Student: The target is a DUF427 domain-containing protein from Rhodospirillales, with this sequence: MGNTNSNSGPGYAKHPDHKVIVERHPGRHRIVINGEVVADSSDTLLMNESGYERVHYFPCKDVRMDMMPSNTHHTFCPFKGEASYWDFDASGGLVENAAWGYLEPFDEVSELKGFVAFDTEKIDEIIFG

The starting antibody Fv, numbered sequentially along each chain, is: VH: EVQLVESGGGLVQPGGSLRLSCAASGLNVAHANLRWVRQAPGKGLEWVSLISTSGEIYYADSVKGRFIISRHNSKNILYLQMNSLRAEDTAVYFCARVHTHPRTVVWGQGTAVTVSA VL: DIQLTQSPSFLSASVGDRVTITCRASQGISIGLAWYQQKPGRAPKLLIYAAFLLASGVPSRFSGSGSGTVFTLTISSLQPEDFATYYCQQYNIYPLTFGQGTKLEIK

Computed backbone of the complex, before any changes:
Amino acid sequence: MGNTNSNSGPGYAKHPDHKVIVERHPGRHRIVINGEVVADSSDTLLMNESGYERVHYFPCKDVRMDMMPSNTHHTFCPFKGEASYWDFDASGGLVENAAWGYLEPFDEVSELKGFVAFDTEKIDEIIFG
Amino acid sequence: EVQLVESGGGLVQPGGSLRLSCAASGLNVAHANLRWVRQAPGKGLEWVSLISTSGEIYYADSVKGRFIISRHNSKNILYLQMNSLRAEDTAVYFCARVHTHPRTVVWGQGTAVTVSA
Amino acid sequence: DIQLTQSPSFLSASVGDRVTITCRASQGISIGLAWYQQKPGRAPKLLIYAAFLLASGVPSRFSGSGSGTVFTLTISSLQPEDFATYYCQQYNIYPLTFGQGTKLEIK
């Protein structure tokens, strides 16, 4: 009986030329929302996916997850998995779907487990250094 | 709700200049993927320019060197400065925002530019 | 630059018909292809992205397929509101390009 515990993305079977490359992103990076530093990390990842802009992922250990309630919104990518979403609960109001992440990413992007990305349209500032 | 509203279109002579504006609400222009697309009367869609979420700028070959995309972050406005205008630049100009997670596209209503003697 | 060629350029069909529109790229673009619908006097509307993923709020009678250089948009059962012009657009390689369009008339 063969091993059936792999979690390969179903999109790759029909689109074998699709590439998702995840690499360490050097340097210190900080995310600011409503004057608050929400993330501050030197251990970030940069994801490069065919036909998409690069996406910057922050390890949850370096993110103010205490200010980020999860919500019920989910989306699906046949190459990455099911995305979960978090709001940012700021004193001036709730910023809905400020971040997303893959709790159980497909094997091809398993490096994304334990990381979140921010919706750049909902951040005030990205600080390098 | 994301909205984009173009303005600044009009009639201009060949060789002239015009600046289009795209006022945005419901998004931060500084970190959005924003683009200009035009459509000549009775013709198809033509991509003109974009500025990426990281600030990288790209142009169609037909406008490179004559058009300048830019933004004013505190006013939340995207601009298209159009110089050395030609008759073939006559079109309705749309601004659009592409959101990548999930993928959605929001368009403005368009602003008409006519280049004629 | 990547040229996208749609076929047919013009199509006339009846309500209930299955319609297929083809987009052919001059070089490989992986799945970096979108389909747009545009009605007269209106801004375009995204139907399909990543070659085959249905955009939010788009009826399931629309589907996309293909990878590399040949892509199709299919409408499985044509409705009166599907009268429009359809464009493919590649976003894999700069500069971005659109196909020339396919005008769909409903009989």

All structures and binding effects here are computed predictions, not measurements.

In round one, where does light Ile31Phe land relative to the starting design?

Tutor: Below it, in the predictions. In CDR-L1, Ile31 nestles against target His15, His18 and Phe79. Phenylalanine keeps both histidines and reaches Asp17 but loses Phe79, suggesting that a branched aliphatic side chain fits better than a large ring.

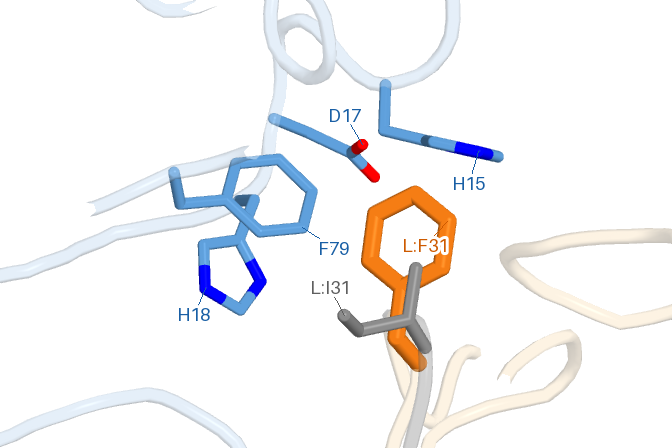
Light Ile31Phe by target His15, Asp17, His18 and Phe79, with the old side chain gray, the new one orange and target residues blue. In every panel, a dashed line is a polar contact in that particular model; the text goes by what most predictions agree on, which may be fewer bonds.

Student: Does light Asn92Arg hurt binding?

Tutor: No, predicted binding is essentially unchanged. This CDR-L3 asparagine hydrogen-bonds to the backbone of target Gly51, whereas arginine only grazes Ser50 and Gly51. The bond appears dispensable, but the starting design remains the running best.

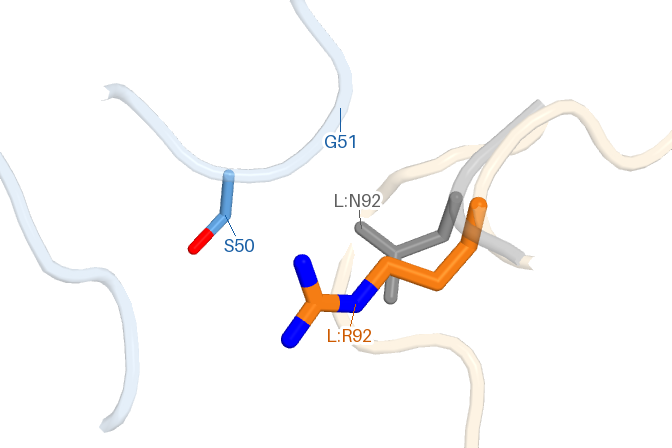
Light Asn92Arg by target Ser50 and Gly51.

Student: Could heavy Arg103Lys weaken the interaction?

Tutor: Unlikely; it is predicted to stay similar. In CDR-H3, arginine brushes target Gly51 and lysine brushes Tyr52, so the charge is conserved and the contact stays marginal. Heavy His101 loses its hydrogen bond to target Tyr85 without evident cost. We keep arginine.

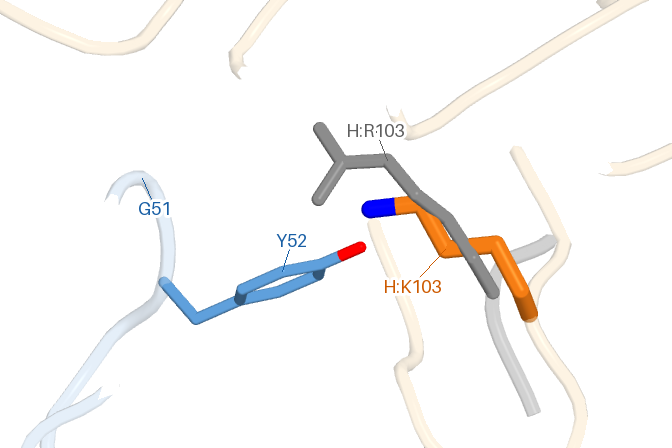
Heavy Arg103Lys by target Gly51 and Tyr52.

Student: Where does heavy Thr100Gln land relative to the running best?

Tutor: Far above it, by prediction, and it becomes the running best. Threonine at this CDR-H3 position has no lasting target contact. Glutamine lies against target Tyr52 and Glu53 and hydrogen-bonds to the Glu53 backbone. Its longer reach and amide tip probably bridge a gap, outweighing the loss of heavy Asn33's packing against Glu53.

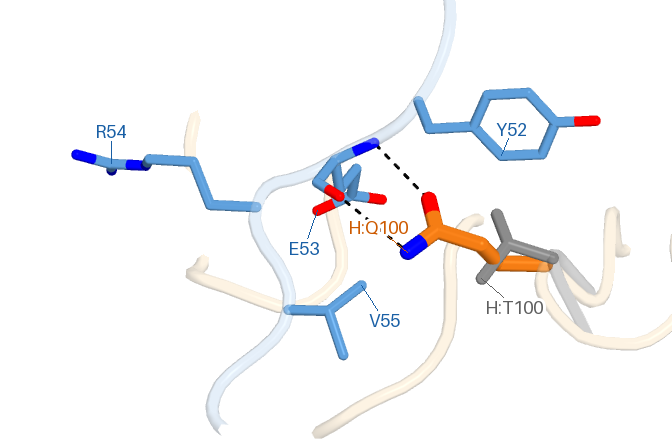
Heavy Thr100Gln by target Tyr52, Glu53, Arg54 and Val55.

Student: Does heavy Leu27Met hurt binding?

Tutor: No, modelled binding is about the same. Leu27 in CDR-H1 rests against target Glu121, which methionine scarcely reaches, and heavy Arg97 also loses its packing there. A looser fit seems tolerable, but leucine stays.

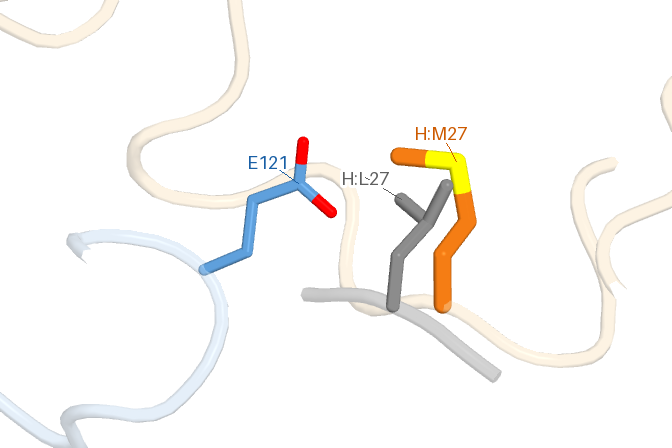
Heavy Leu27Met by target Glu121.

Student: Could heavy Ser52Asp weaken the interaction?

Tutor: Unlikely; the prediction stays similar. This CDR-H2 serine hardly meets target Glu53. Aspartate presses against it but brings like charges together, and the two effects may cancel. Heavy Pro102 also loses contact with target Thr75. Serine stays.

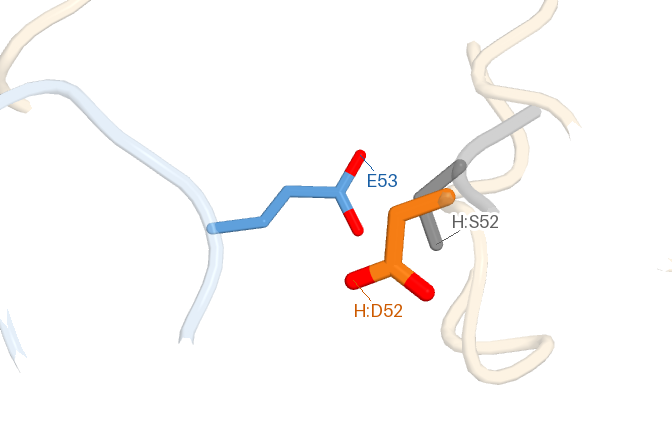
Heavy Ser52Asp by target Glu53.

Student: Where does heavy Asn28Glu + heavy Val98Asn + light Ile31Leu land?

Tutor: Below the running best in the predictions. In CDR-H1, Asn28 packs against target Glu121, shares a backbone hydrogen bond with it and bonds to the Ile123 backbone. Glutamate retains only a faint touch on Glu121. Val98Asn, in CDR-H3, gives up a marginal Glu121 contact, while light Leu31 keeps isoleucine's partners. Heavy Pro102 again leaves target Thr75. Losing Asn28's bonds is a plausible cause, but this round cannot separate the replacements.

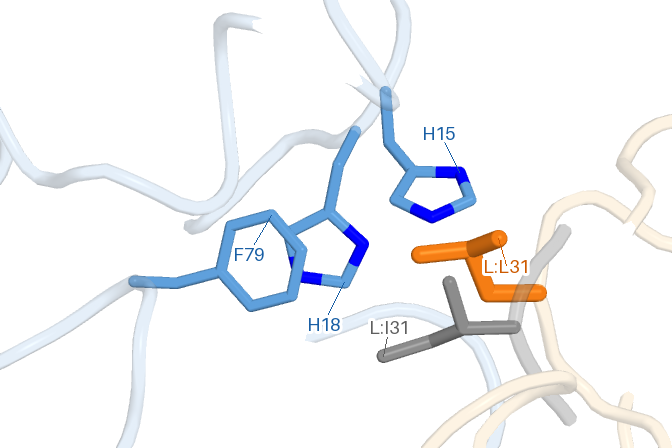
Light Ile31Leu by target His15, His18 and Phe79.

Student: Does heavy His31Asp hurt binding?

Tutor: Yes, it hurts predicted binding badly. Both residues at this CDR-H1 position touch target Thr120 and bond to it through their backbone. Elsewhere, light Ser67 gains a hydrogen bond to target Asp17, and heavy Pro102 loses Thr75. These contacts don't explain the drop. One inference is that aspartate is repelled by target Glu121, Asp124 and Glu125.

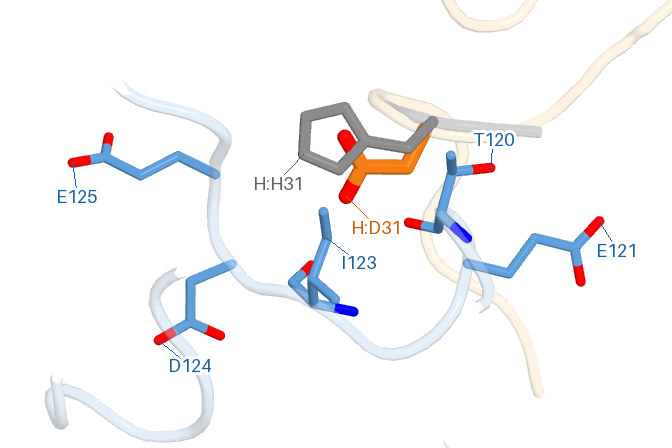
Heavy His31Asp by target Thr120, Glu121, Ile123, Asp124 and Glu125.

Student: Could heavy Arg97Glu weaken the interaction?

Tutor: Yes, it is predicted to weaken it. Arg97, at the base of CDR-H3, forms a salt bridge with target Glu121. Glutamate still packs there but turns attraction into repulsion. New packing by heavy His31 on target Ile126 and heavy Asn33 on Glu53 apparently cannot compensate.

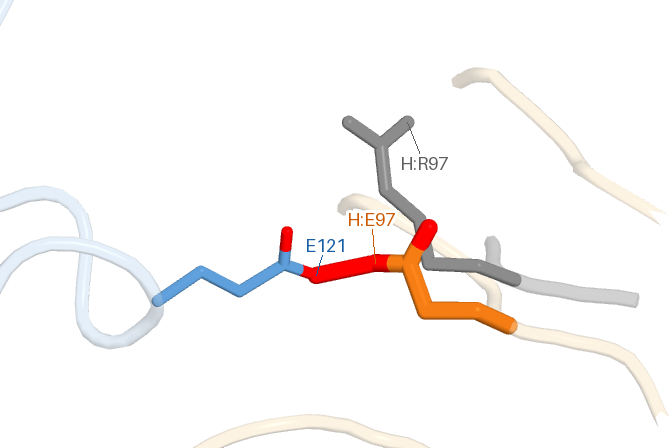
Heavy Arg97Glu by target Glu121.

Student: Where does heavy Thr53Ser + light Ser30Leu + light Ala50Met land?

Tutor: On par with the running best, as modelled, so none is adopted. In CDR-H2, Ser53 preserves threonine's hydrogen bonds to target Glu53 but loses its packing. Light Leu30, in CDR-L1, trades a hydrogen bond to target His18 for a glancing contact with Ser50. Light Met50, in CDR-L2, leans on target Tyr52 and Phe79, where alanine only skims Tyr52. Gains and losses may balance.

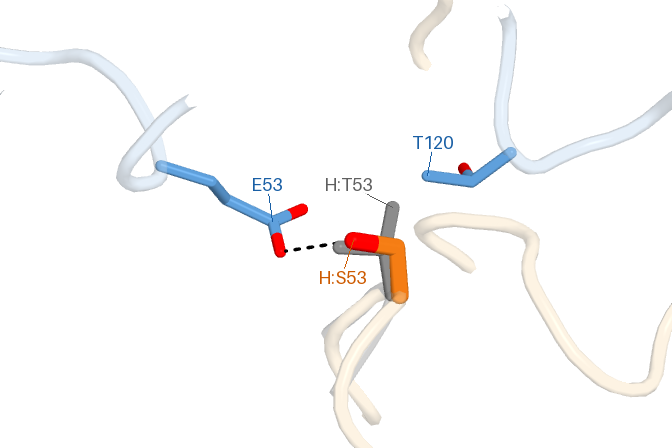
Heavy Thr53Ser by target Glu53 and Thr120.

Student: Does heavy Asn33Gln + light Ser30Arg + light Gly32Leu hurt binding?

Tutor: No, it helps predicted binding, and all three join the running best. Gln33 in CDR-H1 maintains the hydrogen bond to target Glu53. In CDR-L1, Arg30 exchanges serine's bond to target His18 for packing against the oppositely charged Asp17, though it also approaches positive Lys19. Leu32 covers target Ser50 and Gly51, where glycine has no steady contact. Heavy Arg103 gains a bond to the Gly51 backbone. The added coverage may help, but no single replacement can be credited.

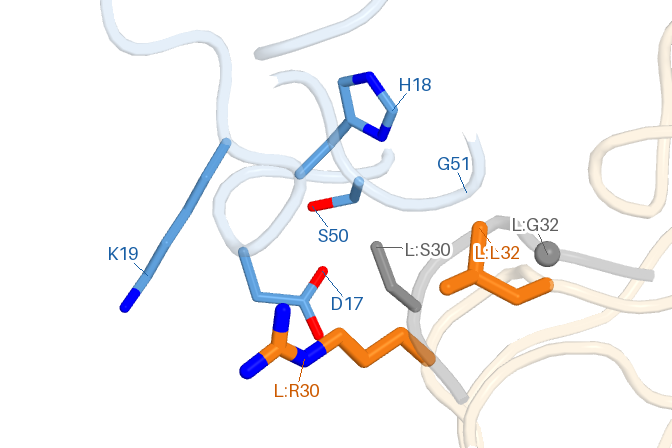
Light Ser30Arg + Gly32Leu by target Asp17, His18, Lys19, Ser50 and Gly51.

Student: Could heavy Glu56Trp + heavy Arg97His + light Ile31His weaken the interaction?

Tutor: Yes, the predicted weakening is large. Glu56Trp, in CDR-H2, loses a faint contact with target Arg54. Heavy His97 offers target Glu121 a hydrogen bond in place of the salt bridge, and heavy Leu27 stops packing there. Light His31 gains a bond to target His18 but loses Phe79. The salt bridge and Phe79 losses echo earlier rounds, though their shares here are unknown.

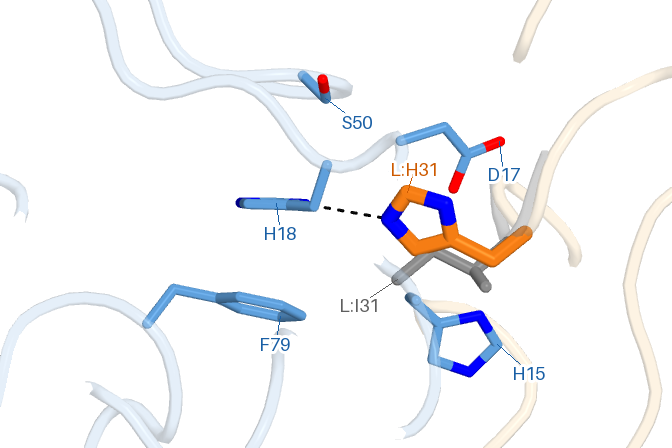
Light Ile31His by target His15, Asp17, His18, Ser50 and Phe79.

Student: Where does heavy Pro102Thr land?

Tutor: Above the running best in the predictions, so it is carried forward. Proline in CDR-H3 touches target Thr75, while threonine has no stable target contact. However, heavy Gln100 gains packing on target Glu53, and heavy His101 on Tyr85. Removing proline's backbone constraint may let these neighbours settle more snugly.

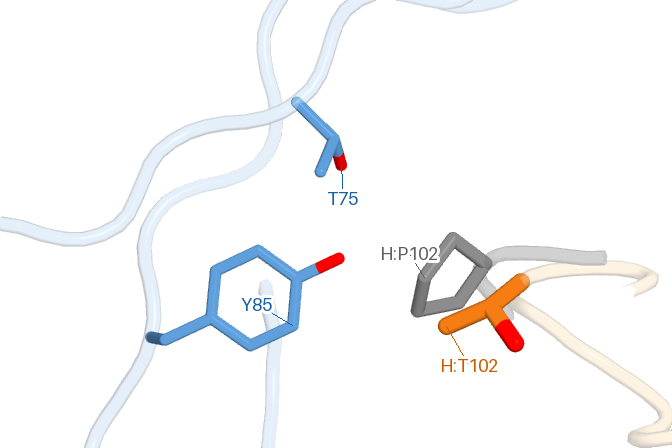
Heavy Pro102Thr by target Thr75 and Tyr85.

Student: Does heavy Arg97Pro + light Tyr49Ile + light Tyr91Gly hurt binding?

Tutor: Yes, predicted binding is far worse, and the variant cannot be placed reliably on the target, so its contacts are unknown. Proline cannot supply Arg97's salt bridge to target Glu121. Glycine removes the CDR-L3 ring that packs against and hydrogen-bonds to target Tyr52, which framework Tyr49 only grazes. Any of the three could contribute.

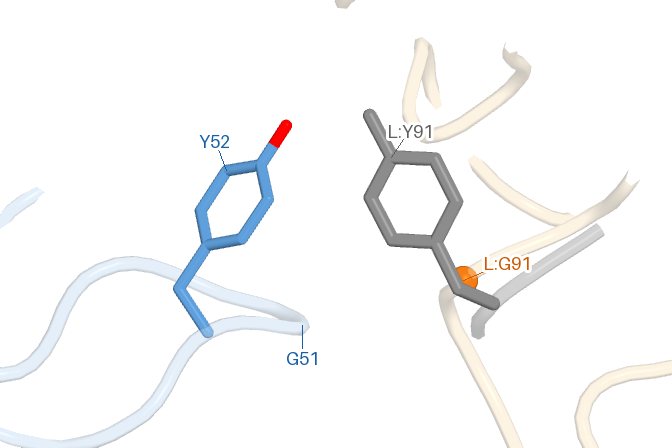
Light Tyr91Gly by target Gly51 and Tyr52, with the variant laid onto the earlier design's pose.

Student: Which design is best overall?

Tutor: The one with heavy Asn33Gln + Thr100Gln + Pro102Thr and light Ser30Arg + Gly32Leu. It is predicted to bind far better than the start, with a confidently modelled interface. Its sequence is: VH: EVQLVESGGGLVQPGGSLRLSCAASGLNVAHAQLRWVRQAPGKGLEWVSLISTSGEIYYADSVKGRFIISRHNSKNILYLQMNSLRAEDTAVYFCARVHQHTRTVVWGQGTAVTVSA VL: DIQLTQSPSFLSASVGDRVTITCRASQGIRILLAWYQQKPGRAPKLLIYAAFLLASGVPSRFSGSGSGTVFTLTISSLQPEDFATYYCQQYNIYPLTFGQGTKLEIK

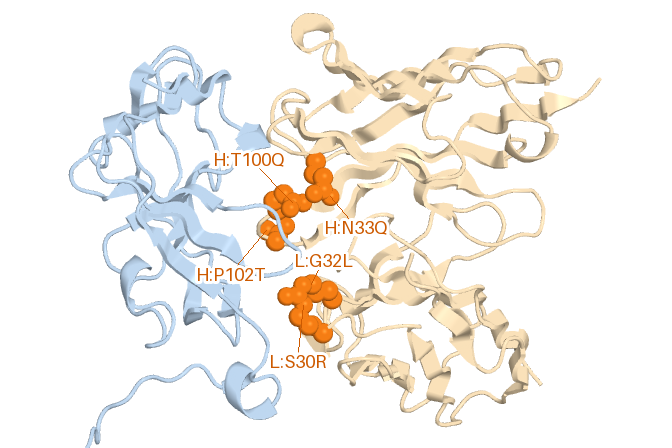
The whole final complex, with the target pale blue, the binder pale orange and side chains that differ from the start as orange spheres.

Student: What does this target want from a binder?

Tutor: The predictions favor a heavy chain that complements acidic residues and bonds to exposed backbone. Around target Thr120 to Asp124, that means positive Arg97 facing Glu121, with Asn28 and His31 supplying hydrogen bonds. At target Glu53, they favor neutral polar side chains at heavy 33, 53 and 100, especially the long glutamine at 100. Heavy His99 bonds to target Asp119 and His101 to Tyr85 and Trp100, while threonine is preferred to proline at 102.

On the light chain, they favor snug packing: aliphatic Ile31 and aromatic Phe52 against target His15 and Phe79, and Tyr91 against Tyr52. Arg30 and Leu32 are supported only together with heavy Gln33. The predictions argue against acids at heavy 31 or 97 and rings at light 31, and, less directly, against sacrificing heavy Asn28 or light Tyr91.